# Redesigning a minibinder for a dinitrogenase cofactor biosynthesis protein

A leucine sits on the outside of a helix in our target, a dinitrogenase iron-molybdenum cofactor biosynthesis protein from Bacillota. Together with a valine and a pair of alanines on a neighboring helix, it offers a nonpolar patch bordered by polar and charged side chains.

The target sequence: MKIAIPVNENKPGTDICASFGRAPYYMLHDTESKQTEYLANAAAQSQGGAGLRAAQFIIDSGAEAVLTVRCGQNAANVLNAAGVKIYQTTFDKADENLAAFQEGKLNLLTDIHPGFHKHS

The starting binder, 84 residues long: MERKVIRDLEGLPQLARLIRDTIAQKEREGKEFDDDDFEYLLILLSAMKTVYHRAVRRIRRLEREARGGGHHHESDEEDEAAAQ

Computed backbone of the complex, before any changes:
């Protein structure tokens, strides 16, 4: 199973990024091979649609789960329909959220914010 | 594997419903599509393509595994098994 996490840095010990669509990197971890890679987010600087572009990127990466602080409604709709489940993070460190997910301790993200942003 | 194929196939009607609902909402509001609407629709179509191709690959693998039980297995299964 591949798991995607929006992160601030492309190295172990990184914090998660609270911005689903504008994270500089996504941590992609494969639970079968135990390998982790960090993928740069080319859409982080885009003018708009970052959440939707991130959802497409995660689907195309083969991830079956994403661990995030929040996710917009349209991005969540796309992810869920494509079979990518969305989980709520509980720790600042990406590795701690990944461990909690593999232990079955993370909950599905149920609090999808339609149009909620700091400036809306 | 079979559960993942069913999940993929169930996802296609959901993606199609999101497209229909987007169009139907604009019709109810009497509004034209803006650039954000078109981007959303294009991403939904792209997701349908990804899910479709993923489902086809999974079905083809299941068919090879089932055929391997009834055929020579000298060529058909080796590359796929190594990829697992």
């Amino acid at each position: 199973m591949k798991i995607a996490i929006p992160v601030n840095e492309n190295k172990p010990g990184t914090d998660i990024c609270a911005s689903f669509g504008r994270a500089p990197y996504y941590m992609l971890h494969d639970t079968e091979s135990k390998q982790t890679e960090y993928l740069a987010n080319a859409a982080a600087q885009s003018q708009g649609g970052a959440g939707l572009r991130a959802a497409q990127f995660i689907i195309d990466s083969g991830a079956e789960a994403v661990l995030t602080v929040r996710c917009g409604q349209n991005a969540a709709n796309v992810l869920n329909a494509a079979g990518v489940k969305i989980y709520q993070t509980t720790f600042d460190k990406a590795d701690e959220n990944l461990a909690a997910f593999q232990e079955g301790k993370l909950n599905l993200l149920t609090d999808i914010h339609p149009g909620f942003h700091k400036h809306s | 594997m079979e559960r993942k194929v069913i999940r993929d196939l169930e996802g296609l009607p959901q993606l199609a419903r999101l497209i229909r609902d987007t169009i139907a909402q604009k019709e109810r509001e009497g509004k034209e599509f803006d650039d954000d609407d078109f981007e959303y629709l294009l991403i939904l179509l792209s997701a349908m393509k990804t899910v479709y191709h993923r489902a086809v690959r999974r079905i083809r693998r299941l068919e090879r595994e089932a055929r391997g039980g009834g055929h020579h297995h000298e060529s058909d299964e080796e590359d796929e098994a190594a990829a697992q």

All structures and outcomes here come from a model that predicts structure, so real binding may differ.

The binder meets the site with two helices. From helix 1, K4 forms a salt bridge with target E64, while L15 and L18 touch target A81 and N77, respectively. From helix 2, Y40 and I43 lie against target L52, E39 pairs with target R53, T50 hydrogen-bonds to target D60, and V51 and R54 meet target A82. In each round, a script changes the incumbent, meaning the best design so far.

## Round 1: S46Q

What does glutamine do in place of the binder's S46? S46Q is predicted to be neutral, and the starting design stays. The serine, on helix 2, only grazes target Q56. The longer glutamine rests against it, but the fuller contact brings no clear advantage.

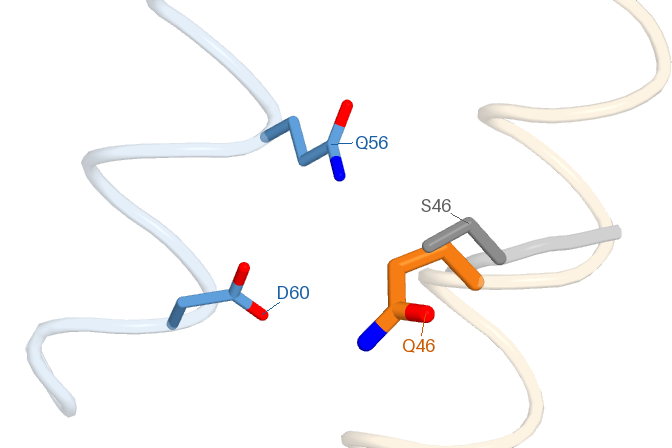
S46Q with target Q56 and D60, showing the old side chain in gray, the new one in orange and target residues in blue. Throughout, dashed lines are the polar contacts of just the one model drawn; the text counts only contacts that most of the models share.

## Round 2: L18I

Does branching matter at binder position 18? L18I scores about level with the incumbent and is set aside. Both isomers lean on target N77 from helix 1, suggesting that this contact accepts either shape.

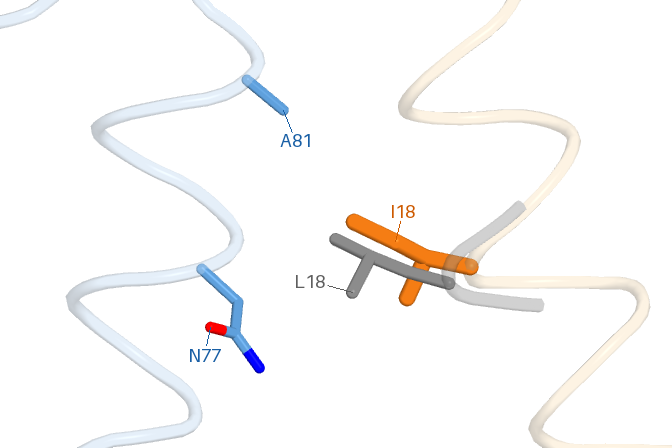
L18I beside target N77 and A81.

## Round 3: A66R

What about an arginine far along helix 2? A66R is predicted to be helpful and becomes part of the incumbent. Neither alanine nor arginine keeps a contact with the target here. Elsewhere, binder R7 now touches target G83, and binder I43 reaches target R53. The effect may be indirect, and the contacts do not reveal how it arises.

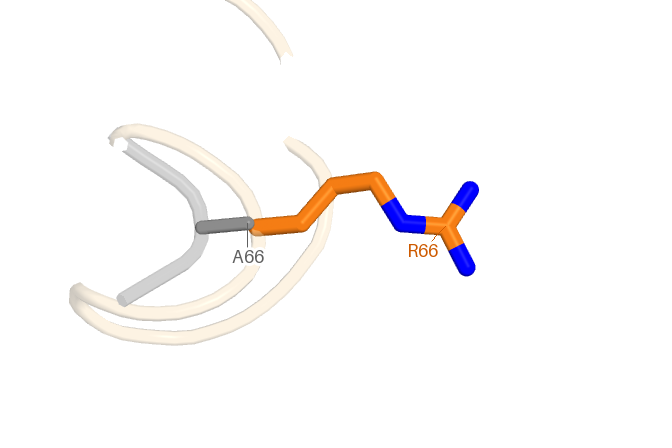
A66R, with no target residue near enough to draw.

## Round 4: E65R

How does a charge reversal next door fare? The prediction for E65R is neutral, so it is not kept. The binder shifts on the target, but this helix 2 position has no lasting partner there with either charge.

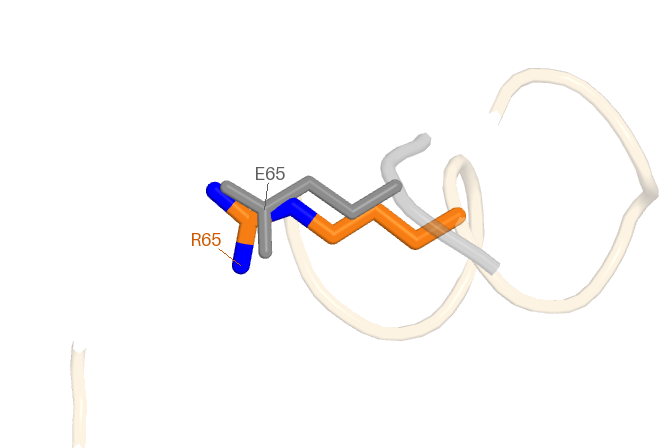
E65R, with no target residue within drawing range.

## Round 5: E2I

What happens when the binder's E2 becomes isoleucine? E2I scores below the incumbent and is dropped. Neither residue engages the target from the start of helix 1, yet the binder moves: its E39 settles against target R53, while its R7 leaves target G83. Glutamate often stabilizes the beginning of a helix, so losing it might matter, though the contacts offer no direct explanation.

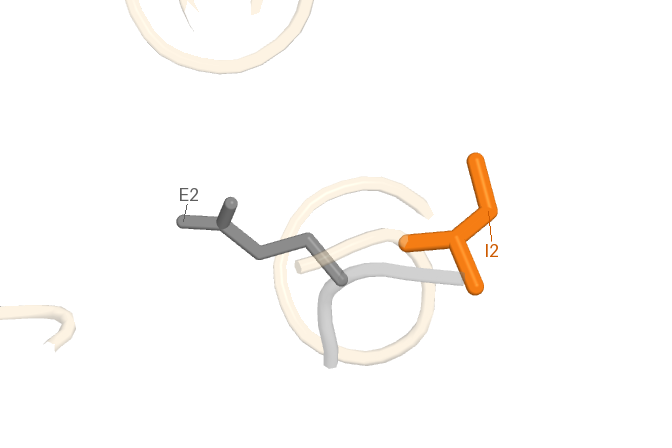
E2I, with no target residue close enough to show.

## Round 6: Q14S

Does a shorter side chain at binder position 14 make a difference? Q14S is predicted to be harmless, and the incumbent stands. Serine touches target A81 from helix 1 just as glutamine does, so the extra length appears unnecessary for that contact.

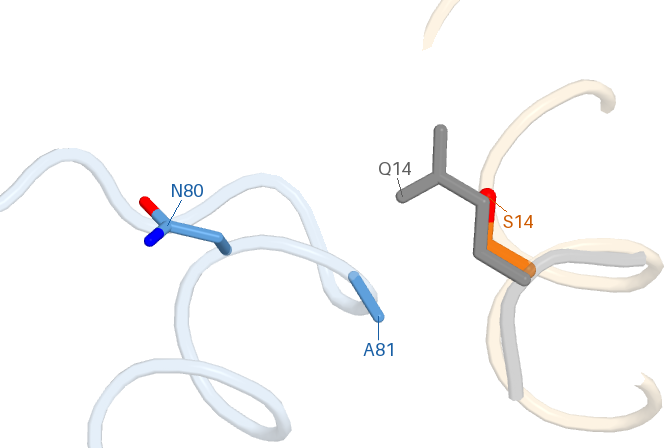
Q14S near target N80 and A81.

## Round 7: R17Y

What comes of trading the binder's R17 for an aromatic ring? R17Y scores much like the incumbent and is left behind. Neither side chain holds on to the target from this spot on helix 1. Binder I43 loses its contact with target R53, at no evident cost.

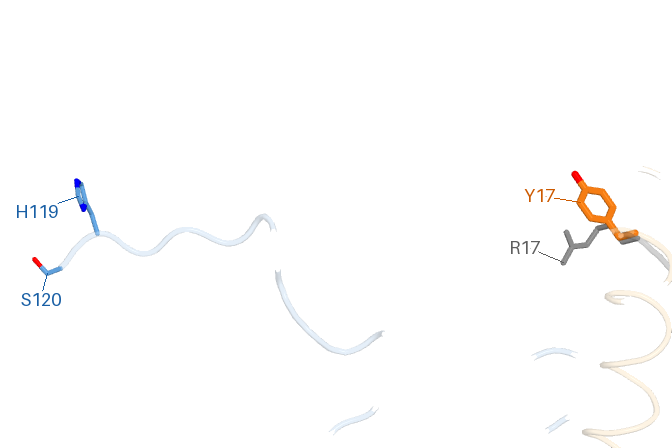
R17Y with target H119 and S120.

## Round 8: R7E/Q14E

How does helix 1 take two new glutamates? Together, R7E/Q14E is predicted to be neutral, and neither is carried forward. Where binder R7 rests on target G83, E7 only brushes target K85. Binder E14 preserves the contact with target A81. In this arrangement, the edge of the interface seems tolerant of added negative charge.

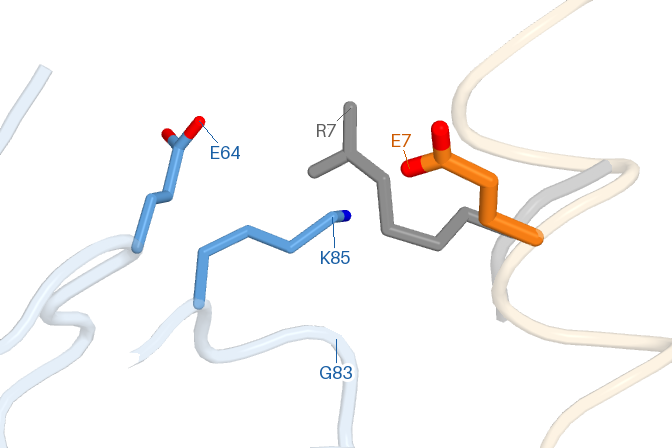
R7E with target E64, G83 and K85.

## Round 9: E10R/I43A

What if a charge reversal on helix 1 accompanies a smaller side chain on helix 2? E10R/I43A scores far above the incumbent and replaces it.

Binder position 10 has no stable target contact before or after. At position 43, isoleucine touches target L52 and R53, whereas alanine touches only L52. The binder repositions, so that its Y40 hydrogen-bonds to target N77, and its Y40 and L44 both meet target V78. It gives up the salt bridge from E39 to target R53 and the hydrogen bond from R54 to the backbone of target A82.

Plausibly, removing bulk lets helix 2 settle more snugly onto the nonpolar patch. The changes arrive together, however, so neither can claim the gain alone.

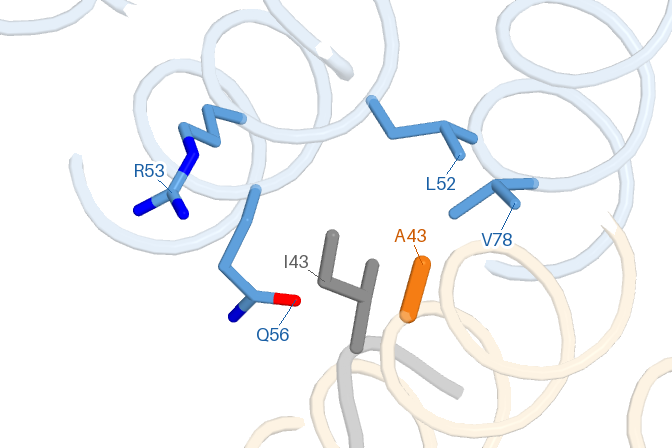
I43A among target L52, R53, Q56 and V78.

## Round 10: K4R/R7H

What follows from swapping the binder residues that face target E64? K4R/R7H is predicted to be deleterious and is discarded. In the current incumbent, K4 and R7 on helix 1 both form salt bridges with target E64, and R7 also lies against target G83. The new R4 keeps its bridge, but H7, shorter and usually uncharged, loses hold of the target. That loss could contribute, although the effect of K4R cannot be separated from it.

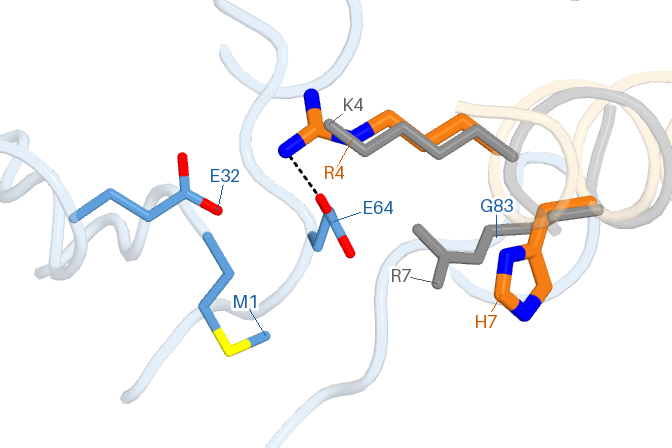
K4R/R7H with target M1, E32, E64 and G83.

## Round 11: V51N

How does a polar amide compare with the binder's V51? V51N scores far below the incumbent, so valine stays. From helix 2, valine sits against the methyl group of target A82, while asparagine only skims target A81 and A82. The likely problem is that an amide needs hydrogen-bond partners, which alanine side chains cannot supply.

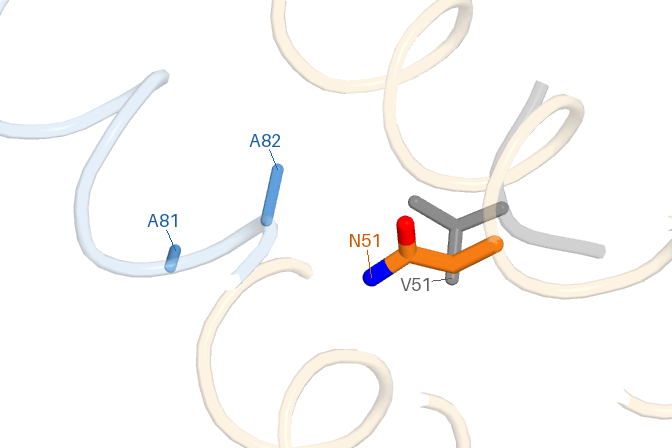
V51N facing target A81 and A82.

## Round 12: L15F

What does a larger nonpolar residue do beside the same alanines? L15F is predicted to be beneficial and joins the incumbent. On binder helix 1, leucine reaches only target A81, but phenylalanine spans both A81 and A82. Binder R54 also regains its hydrogen bond to the backbone of target A82, while binder Y40 loses touch with target V78. The small alanines probably leave room for a broad ring to cover them.

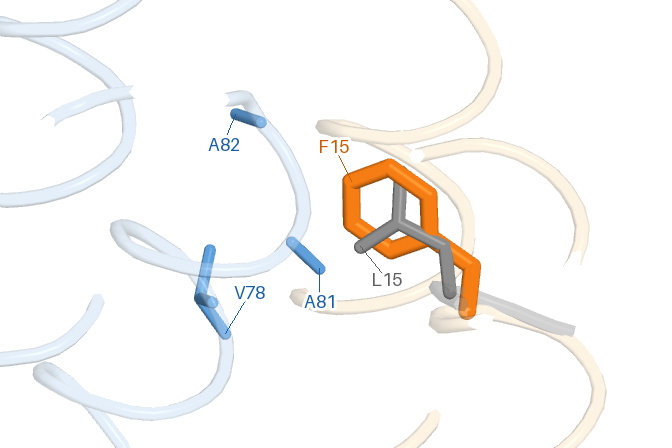
L15F with target V78, A81 and A82.

## Round 13: Y40L/L44M

How do leucine and methionine serve at binder positions 40 and 44? Y40L/L44M is predicted to be harmful, and the incumbent remains. Leucine keeps the tyrosine's contacts with target L52 and N74 but has no hydroxyl to bond with target N77. A turn along helix 2, methionine makes only glancing contact with target V78, where L44 sits firmly. Either loss, or both, could explain the drop.

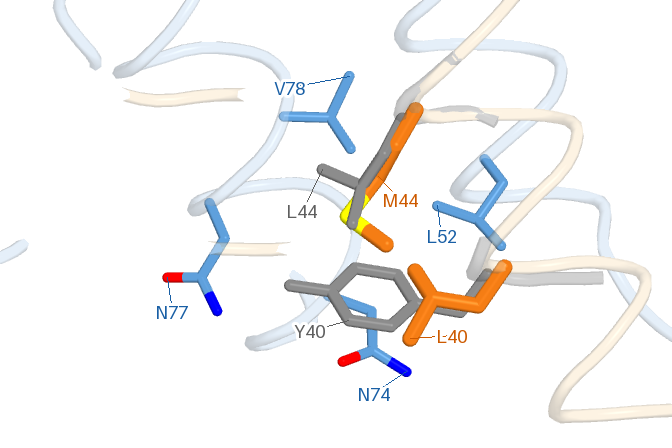
Y40L/L44M with target L52, N74, N77 and V78.

## Round 14: A43S

Does adding a hydroxyl at binder position 43 matter? A43S scores on a par with the incumbent, and alanine is retained. Serine meets target L52 as alanine does, which suggests that a little polarity is acceptable in a small residue here.

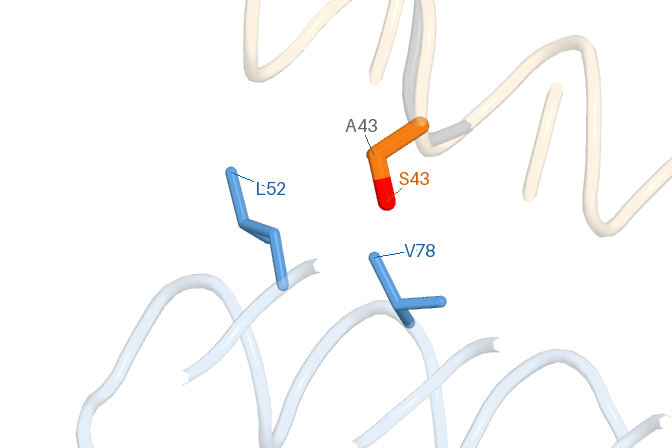
A43S beside target L52 and V78.

## Round 15: D36H

What about histidine for the binder's D36, early in helix 2? D36H is predicted to be neutral and is not adopted. Neither residue makes a persistent target contact, consistent with a position outside the interface.

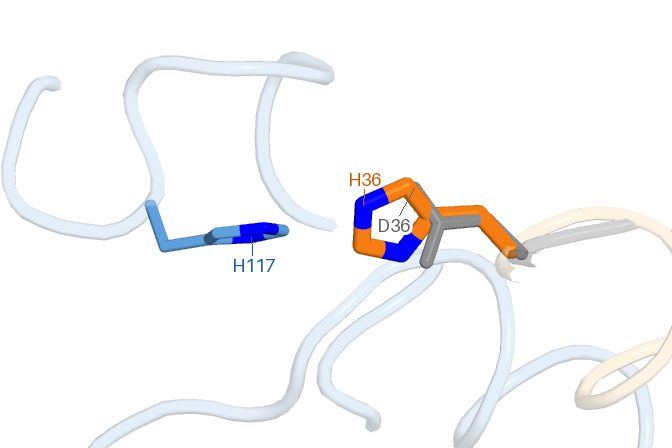
D36H with target H117.

## Round 16: A43T

How does a branched threonine fit at binder position 43? A43T is predicted to be harmless, leaving the incumbent in place. Threonine keeps the contact with target L52 and adds target V78, without clear benefit. Alanine, serine and threonine, all smaller than the original isoleucine, thus look interchangeable here.

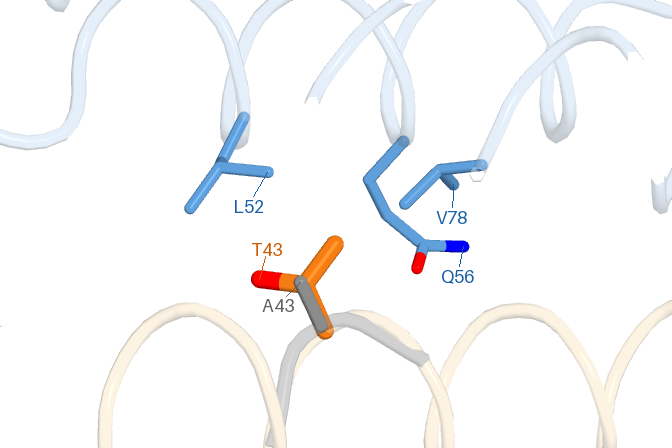
A43T among target L52, Q56 and V78.

## Round 17: R7Q/S46E

What results from removing a positive charge on helix 1 and adding a negative one on helix 2? R7Q/S46E scores about even with the incumbent and is not kept. Binder Q7 scarcely reaches target E64, giving up the arginine's salt bridge and its contact with target G83. Binder S46, which by now hydrogen-bonds to target Q56, becomes a glutamate that simply rests against it. Unless S46E compensates, the R7 bridge is dispensable, which cautions against blaming round 10 on its loss alone.

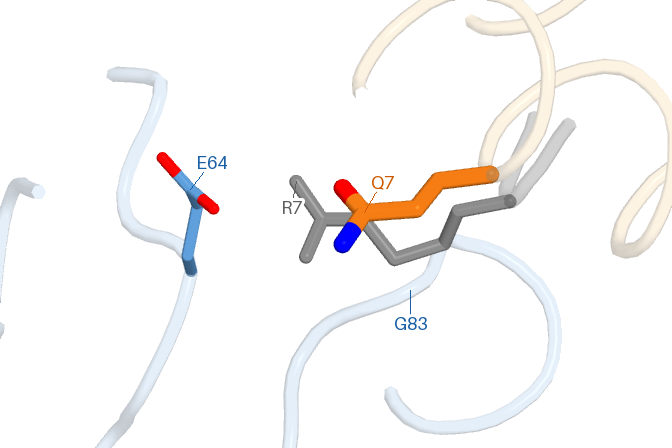
R7Q with target E64 and G83.

## The resulting design: E10R/L15F/I43A/A66R

The best design is the incumbent from round 12. It scores far above the start, and its interface is predicted with confidence.

Its sequence: MERKVIRDLRGLPQFARLIRDTIAQKEREGKEFDDDDFEYLLALLSAMKTVYHRAVRRIRRLERERRGGGHHHESDEEDEAAAQ

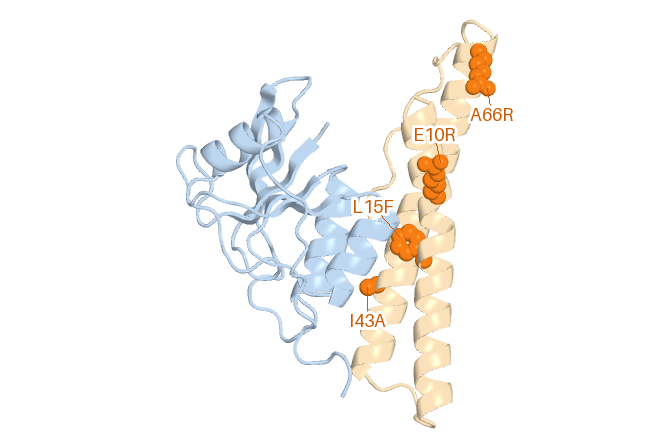
The final complex, with the target in pale blue, the binder in pale orange and the side chains of E10R/L15F/I43A/A66R as orange spheres.

## What this target wants from a binder

The predictions most clearly favor nonpolar cover over target A81 and A82. Single changes support both phenylalanine over leucine at binder position 15 and valine over asparagine at 51.

Around target L52, N77 and V78, they favor a small residue at binder position 43, flanked by a tyrosine at 40 that can both pack and hydrogen-bond, and a leucine at 44. This evidence rests largely on paired changes. The favored design also carries R10 and R66, although neither has a steady target contact and only A66R is tested alone.

Polar contacts complete the modelled interface. Binder S46 and T50 bond to target Q56, with T50 also reaching target D60. Binder E39 and R54 bond to the backbone at target G49 and A82, respectively, and binder K4 and R7 pair with target E64. Positions 7 and 46 tolerate some variation, while 39, 50 and 54 go untested.

The changes to avoid, by these predictions, are a polar amide at binder position 51, the pairs Y40L/L44M and K4R/R7H, and isoleucine at position 2.